How does an antibody grip a helical surface that mixes positive charges, negative charges and small nonpolar patches? Burying a charge costs it its water, so each covered group needs a suitable partner. The target here is the CRISPR-associated endoribonuclease Cas2 from Verrucomicrobiota, and the binder is an antibody Fv. All structures and binding effects come from computational prediction, not laboratory measurement.

Target: MLTIVAYDIADPKRLRAVAKACEDFGVRVQYSVFECRLEADRFDDFWIELQGIIEPKEDRLVAYRVCAACARGIQTAGCMVCSEKAVAYVL

Starting design: VH: QVQLVQSGAEVKKPGASVKVSCKASGYTSIYYFIHWVRQAPGQGLEWMGETYILSGSPTYNEKFKGKATMTRDTSTSTAYMELSSLRSEDTAVYYCTIKDLYDDDKDYWGQGTLVTVSS VL: DIVMTQTPLSLSVTPGQPASISCRSSQSSPYKALDTSLEWYLQKPGQSPKLLIYKISNRISGVPDRFSGSGSGTGFTLKISRVEAEDVGVYYCFQMGLDSGTFGGGTKLEIK

Numbering is sequential along each chain. Binder residues are marked VH or VL; unmarked residues belong to the target.

Round 1 makes two replacements. VH Ser57 in CDR-H2 grazes Lys20 and Asp24, and VH Lys99 in CDR-H3 grazes Lys13. How do VH Ser57→His and VH Lys99→Glu look for binding?

Prediction: promising; binding improves, and this becomes the current lead. VH His57 rests against Lys20 and hydrogen-bonds to Asp24, while VH Glu99 meets Lys13 and forms a salt bridge with Arg16. Longer reach and a charge suited to this basic helix may both help.

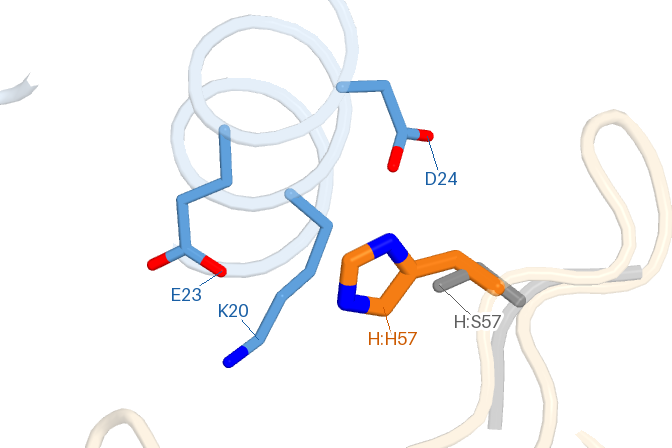
VH Ser57→His near Lys20, Glu23 and Asp24, with the old side chain gray, the new one orange and target residues blue. Dashes in these pictures mark polar contacts in a single prediction; a bond that most other predictions lack is treated as absent in the text.

In round 2, VH Glu50 in CDR-H2 pairs with Arg16, and VH Asp103 in CDR-H3 brushes Lys13. Is the variant with VH Glu50→Leu and VH Asp103→Lys predicted to bind more strongly?

Prediction: no, more weakly. Both new residues make only glancing contact, and the VH Glu50 salt bridge is gone. Removing two acids and adding a base probably suits this positive surface poorly.

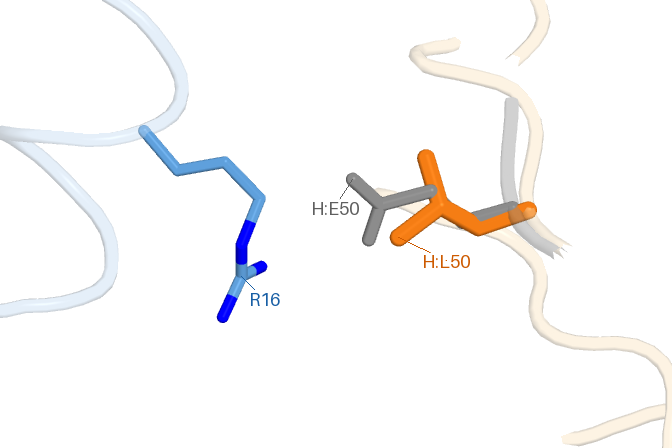
VH Glu50→Leu beside Arg16.

Round 3 tries VH Tyr102→Gly in CDR-H3, with VL Gly97→Ala and VL Leu98→Asn in CDR-L3. The tyrosine hydrogen-bonds to the Gly52 backbone, the glycine skims Arg16, and the leucine lies against Arg16 while its backbone bonds to Lys20. What is the effect on binding?

Prediction: negative, and strongly so. VH Gly102 has no lasting contact, VL Ala97 still skims Arg16, and VL Asn98 meets Tyr89 instead. Losing holds on two helices at once may explain the drop.

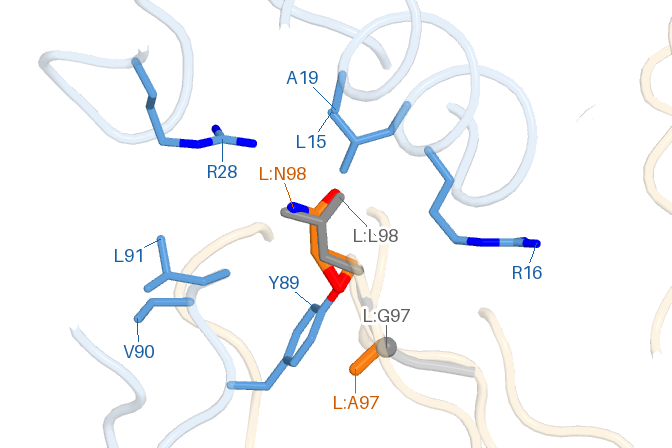
VL Leu98→Asn and VL Gly97→Ala near Arg16, Ala19 and Tyr89.

Round 4 brings VH Phe33→Ile, VL Gln27→His and VL Ser29→Phe. The CDR-H1 phenylalanine covers Arg16 and Ala17; the two CDR-L1 residues make no stable contact. Would the binder hold on more firmly?

Prediction: no, far less firmly. VH Ile33 hardly reaches Arg16, and the CDR-L1 pair stays unengaged, though nearby VL Tyr31 loses its hydrogen bonds. A branched side chain probably cannot cover the helix as a ring does, but the VL replacements may also contribute.

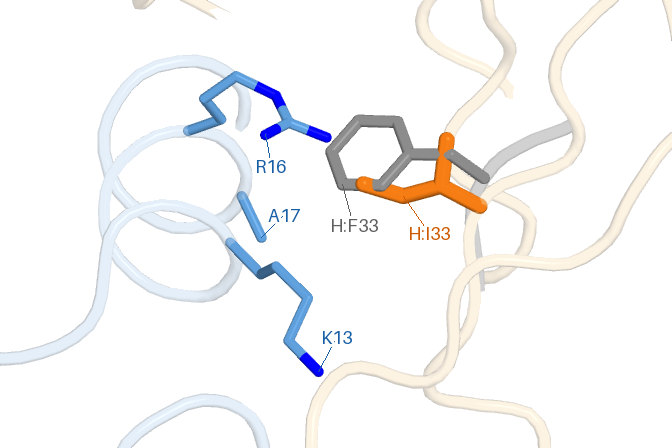
VH Phe33→Ile near Lys13, Arg16 and Ala17.

In round 5, VL Leu34 in CDR-L1 nestles against Pro12, Leu15 and Arg16, while VL Lys55 in CDR-L2 pairs with Asp11 and touches Pro12. Suppose we introduce VL Leu34→Asp and VL Lys55→Arg. What happens?

Prediction: binding decreases. VL Asp34 only grazes Pro12 and Leu15, and VL Arg55 loses the salt bridge despite keeping the charge. The patch likely needs a longer nonpolar side chain than aspartate.

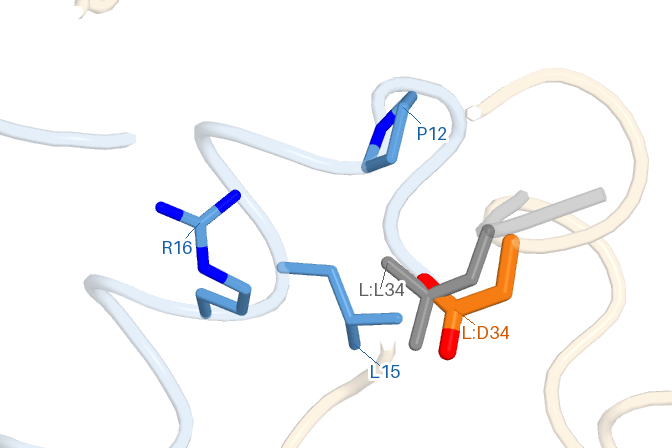
VL Leu34→Asp near Pro12, Leu15 and Arg16.

In round 6, VH Asp104 in CDR-H3 pairs with Lys13 but sits near the like-charged Asp11. VL Tyr31 in CDR-L1 contacts Leu15 and the target's Tyr31, hydrogen-bonding to the latter's backbone and to Arg28. How do VH Asp104→Pro and VL Tyr31→Gly look?

Prediction: poor; binding deteriorates. The proline merely brushes Lys13, and the glycine holds nothing. Any relief from repulsion seems outweighed by the lost salt bridge and aromatic contacts.

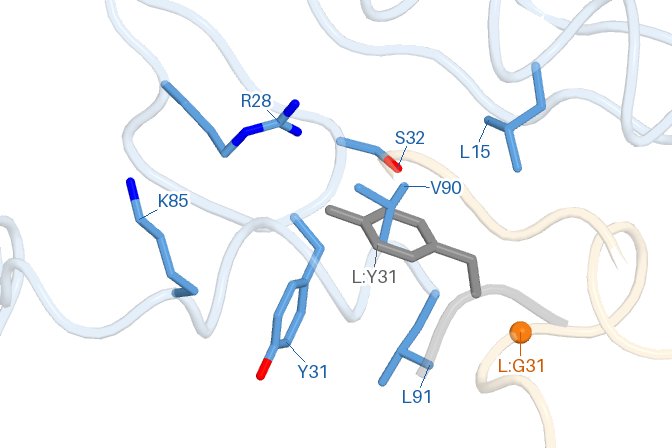
VL Tyr31→Gly near the target's Leu15, Arg28 and Tyr31.

Round 7 pairs VH Ser55→Ala with VL Leu34→Val. The CDR-H2 serine lightly touches Asp24 and Glu49, and the leucine covers Pro12, Leu15 and Arg16. Is this variant predicted to bind more strongly?

Prediction: no, more weakly. VH Ala55 skims Lys20 and Asp24, while VL Val34, like aspartate before it, scarcely reaches Pro12 and Leu15. Nonpolar character without leucine's length appears insufficient.

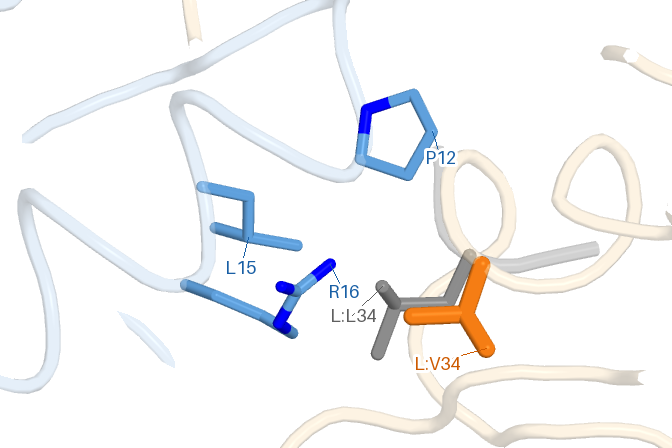
VL Leu34→Val near Pro12, Leu15 and Arg16.

Round 8 tests VH Ser55→Asn and VH Leu101→Phe. The serine grazes Asp24 and Glu49, and the CDR-H3 leucine rests on Ala17. What is the effect?

Prediction: negative. VH Asn55 hydrogen-bonds to Asp24 and VH Phe101 spans Ala17 and Ile53, though VH His57 slips off Lys20. These mostly added contacts do not explain the decline.

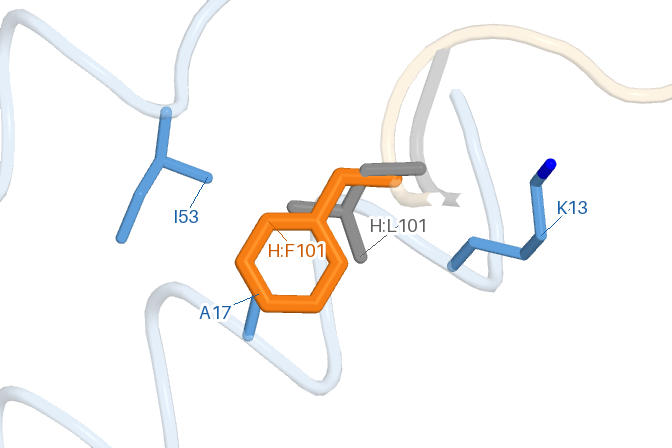
VH Leu101→Phe near Lys13, Ala17 and Ile53.

Round 9 combines VH Thr59→Glu, VL Pro30→Arg and VL Tyr31→Trp. The CDR-H2 threonine touches Lys20. Both CDR-L1 residues lean on the target's Tyr31, with VL Tyr31 also engaging Leu15 and Arg28. Would the binder hold on more firmly?

Prediction: no, less firmly. VL Arg30 hydrogen-bonds to the target's Tyr31, and VL Trp31 keeps the packing but trades Arg28 for Ser32. VH Glu59 pairs with Lys20 but approaches Glu23, and VL Asp99 loses its own bridge to Lys20. The new bonds may largely just displace old ones.

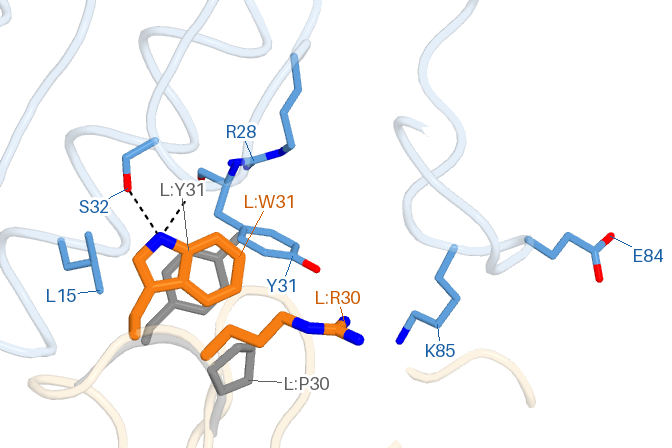
VL Tyr31→Trp and VL Pro30→Arg near the target's Arg28, Tyr31 and Ser32.

In round 10, VH Tyr31 in CDR-H1 rests on Gly52, VH Phe33 on Arg16 and Ala17, and VH Leu54 in CDR-H2 on Glu49. Suppose we introduce VH Tyr31→Phe, VH Phe33→Glu and VH Leu54→Glu. What happens?

Prediction: binding decreases sharply. The binder cannot be placed reliably, so its contacts are unknown. Plausible causes are the lost ring over Ala17 and an acid introduced beside Glu49.

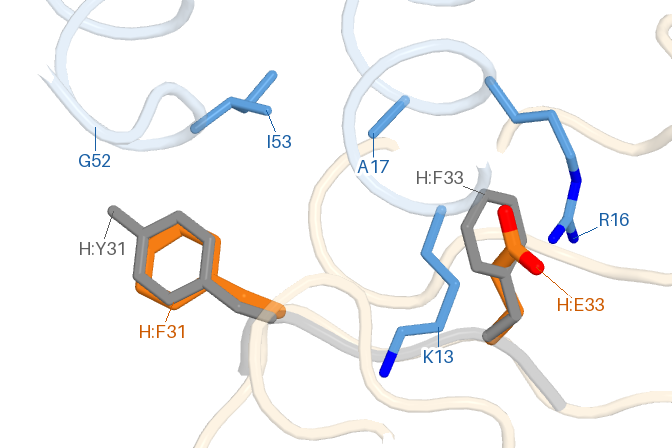
VH Phe33→Glu and VH Tyr31→Phe, laid onto the earlier design's pose, near Arg16, Ala17 and Gly52.

In round 11, VL Ala33 in CDR-L1 touches Ala10, and VL Gly97 skims Arg16. How do VL Ala33→Met and VL Gly97→Asp look?

Prediction: unremarkable, with binding about unchanged, so the current lead stays. VL Met33 spreads across Ala10, Asp11, Pro12 and Leu15, while VL Asp97 forms no bridge to Arg16. The wider contact brings no evident net gain.

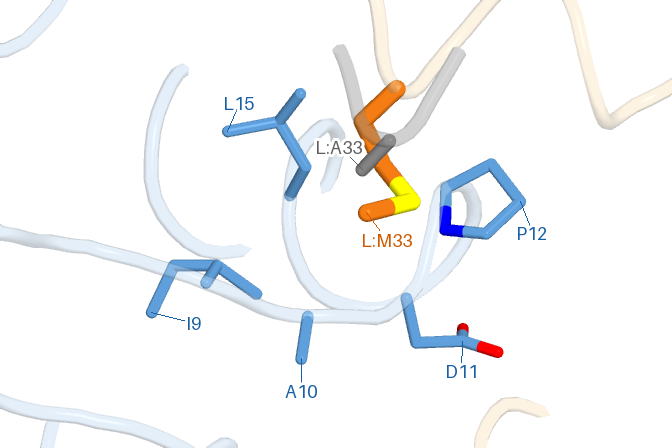
VL Ala33→Met near Ala10, Asp11, Pro12 and Leu15.

Round 12 applies VH Phe33→Tyr and VH Tyr102→Val. The phenylalanine covers Arg16 and Ala17, and the tyrosine bonds to the Gly52 backbone. Is this variant predicted to bind more strongly?

Prediction: no, more weakly. VH Tyr33 preserves the packing and adds hydrogen bonds to the Lys13 and Ala17 backbones, but VH Val102 disengages. As in round 3, losing VH Tyr102 is a likely cost, and it may mask any benefit at VH position 33.

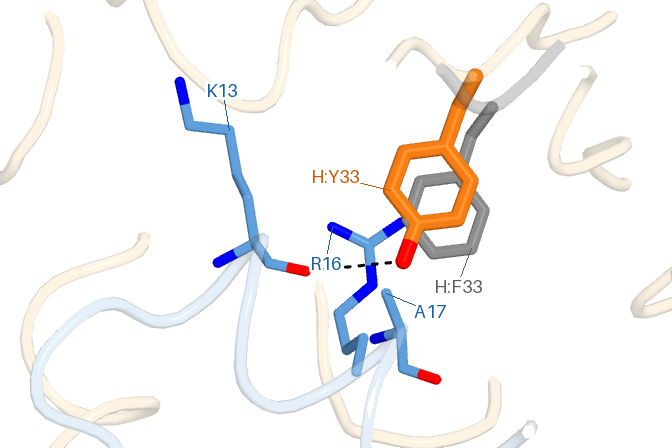
VH Phe33→Tyr near Lys13, Arg16 and Ala17.

Round 13 makes VH Tyr52→Phe and VH Ser55→Asn, both in CDR-H2. The tyrosine lies on Ala17, and the serine brushes Asp24 and Glu49. What is the effect?

Prediction: positive, and this becomes the current lead. VH Phe52 reaches both Ala17 and Ile53, VH Leu54 also meets Ile53, and VH Asn55 hydrogen-bonds to Glu49. Shedding the hydroxyl may let the ring settle between the helices. The same asparagine bonded to Asp24 in round 8, so its value probably depends on its neighbors.

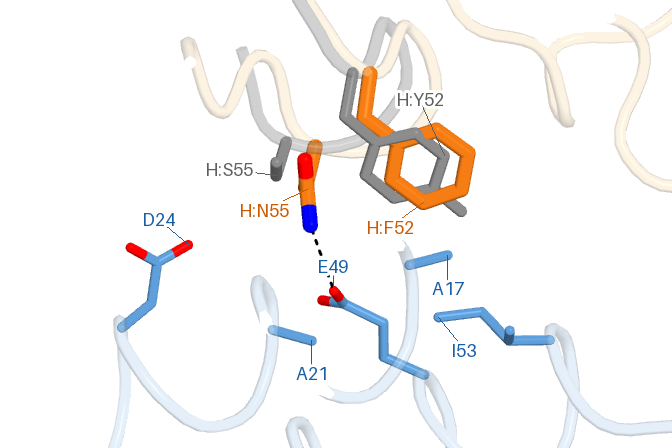
VH Tyr52→Phe and VH Ser55→Asn near Ala17, Glu49 and Ile53.

Round 14 tries VH Tyr31→Leu and VH Leu54→Ser. The tyrosine rests on Gly52, and the leucine on Glu49 and Ile53. Would the binder hold on more firmly?

Prediction: no, about as firmly as before, and neither replacement is kept. VH Leu31 grazes Gly52, VH Ser54 loses contact, and VH Tyr102 shifts its backbone partner from Gly52 to Ile54. The lost packing seems dispensable, or else compensated.

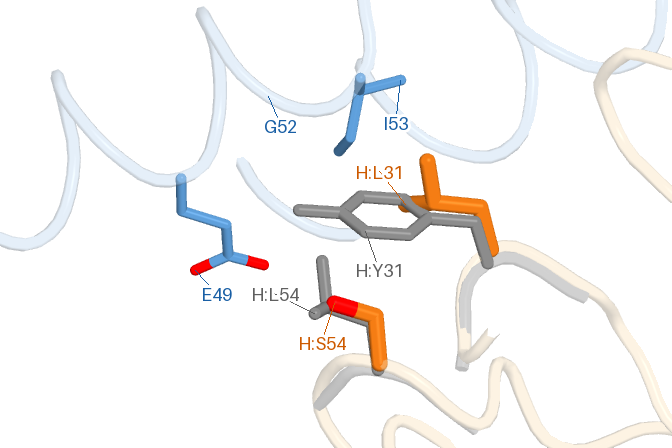
VH Tyr31→Leu and VH Leu54→Ser near Glu49, Gly52 and Ile53.

In round 15, VL Gly97 skims Arg16, and VL Leu98 lies against Arg16 and Ala19. Suppose we introduce VL Gly97→Leu and VL Leu98→Phe. What happens?

Prediction: binding decreases. VL Leu97 gains nothing, while VL Phe98 sits over Ala19, Lys20 and Glu23. As in round 3, VL position 98 leaves Arg16, which may be the cost.

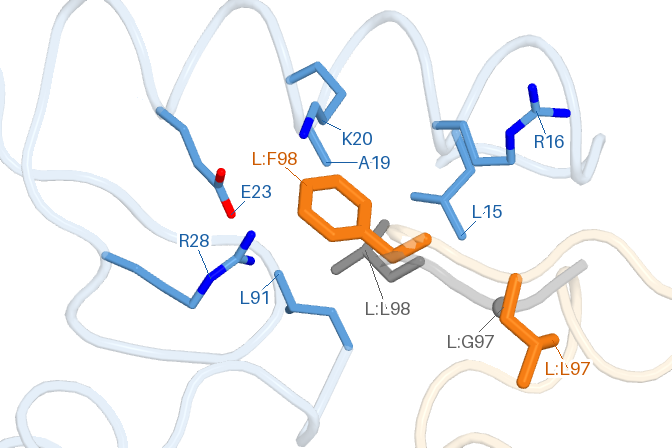
VL Leu98→Phe and VL Gly97→Leu near Arg16, Ala19, Lys20 and Glu23.

In round 16, VH Glu50 pairs with Arg16, and VH Asn55 hydrogen-bonds to Glu49. How do VH Glu50→Trp and VH Asn55→Tyr look?

Prediction: poor; binding deteriorates. VH Trp50 lies against Arg16 and Lys20, and VH Tyr55 against Ala21, Phe25, Glu49 and Ile53. The added bulk apparently fails to repay the lost polar bonds, echoing the salt bridge lost in round 2.

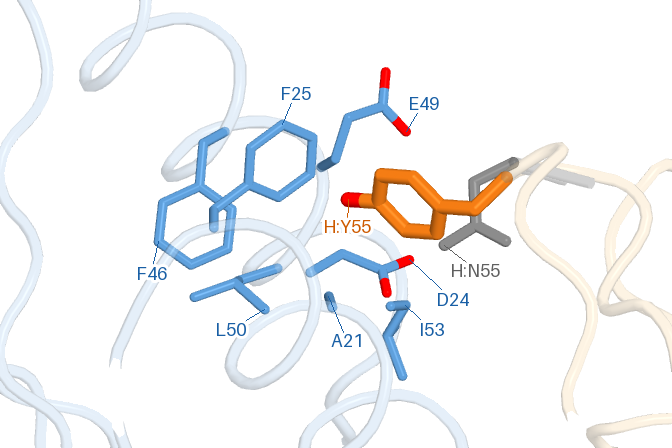
VH Asn55→Tyr near Ala21, Phe25, Glu49 and Ile53.

Round 17 combines VH Tyr31→Leu with VL Lys32→Pro and VL Ala33→Gly in CDR-L1. The tyrosine rests on Gly52, the lysine has no stable partner, and the alanine touches Asp11. Is this variant predicted to bind more strongly?

Prediction: yes, and it becomes the current lead. VL Pro32 meets the target's Tyr31, VL Gly33 skims Pro12 and Leu15, and VH Leu31 grazes Gly52. VH Tyr102 now bonds to the Ile54 and Glu55 backbones. The proline and glycine may favor a better-fitting turn, though no replacement is tested alone.

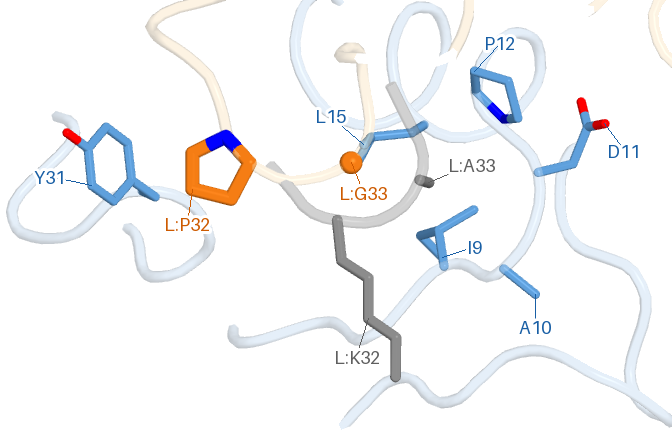
VL Ala33→Gly and VL Lys32→Pro near the target's Asp11, Pro12, Leu15 and Tyr31.

That design is the best overall. It carries the replacements from rounds 1, 13 and 17, has a confidently modelled interface, and is predicted to bind far better than the start.

Final design: VH: QVQLVQSGAEVKKPGASVKVSCKASGYTSILYFIHWVRQAPGQGLEWMGETFILNGHPTYNEKFKGKATMTRDTSTSTAYMELSSLRSEDTAVYYCTIEDLYDDDKDYWGQGTLVTVSS VL: DIVMTQTPLSLSVTPGQPASISCRSSQSSPYPGLDTSLEWYLQKPGQSPKLLIYKISNRISGVPDRFSGSGSGTGFTLKISRVEAEDVGVYYCFQMGLDSGTFGGGTKLEIK

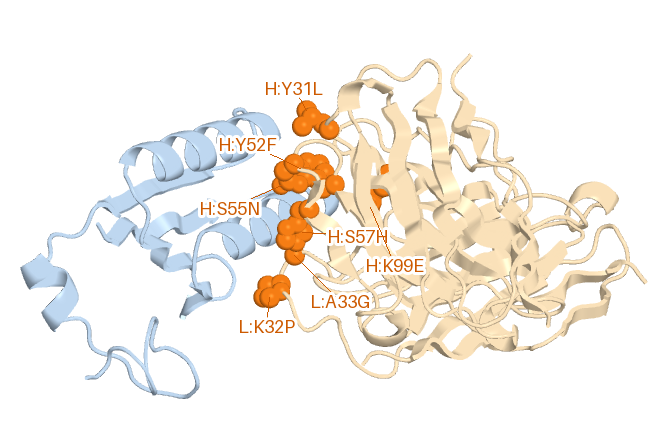
The whole final complex, with the target pale blue, the binder pale orange and side chains that differ from the start as orange spheres.

What does this target want? The predictions favor acids around its basic helix: VH Glu50 and VH Glu99 at Arg16, VH Asp104 at Lys13, and VL Asp99 at Lys20. Its acidic residues suit VL Lys55 at Asp11 and the hydrogen-bond donors VH His57 at Asp24 and VH Asn55 at Glu49.

The nonpolar patches favor rings at VH Phe33, over Arg16 and Ala17, and VH Phe52, between Ala17 and Ile53. Leucine suits VL position 34, against Pro12 and Leu15, and VL position 98, against Arg16. VH Tyr102 and VL Tyr31 combine packing with hydrogen bonds to the target's backbone.

Since replacements always come in groups, single-position lessons remain inferences. Still, the predictions argue against removing these rings, shortening VL Leu34, giving up salt bridges, or adding bulk merely to touch more of the target.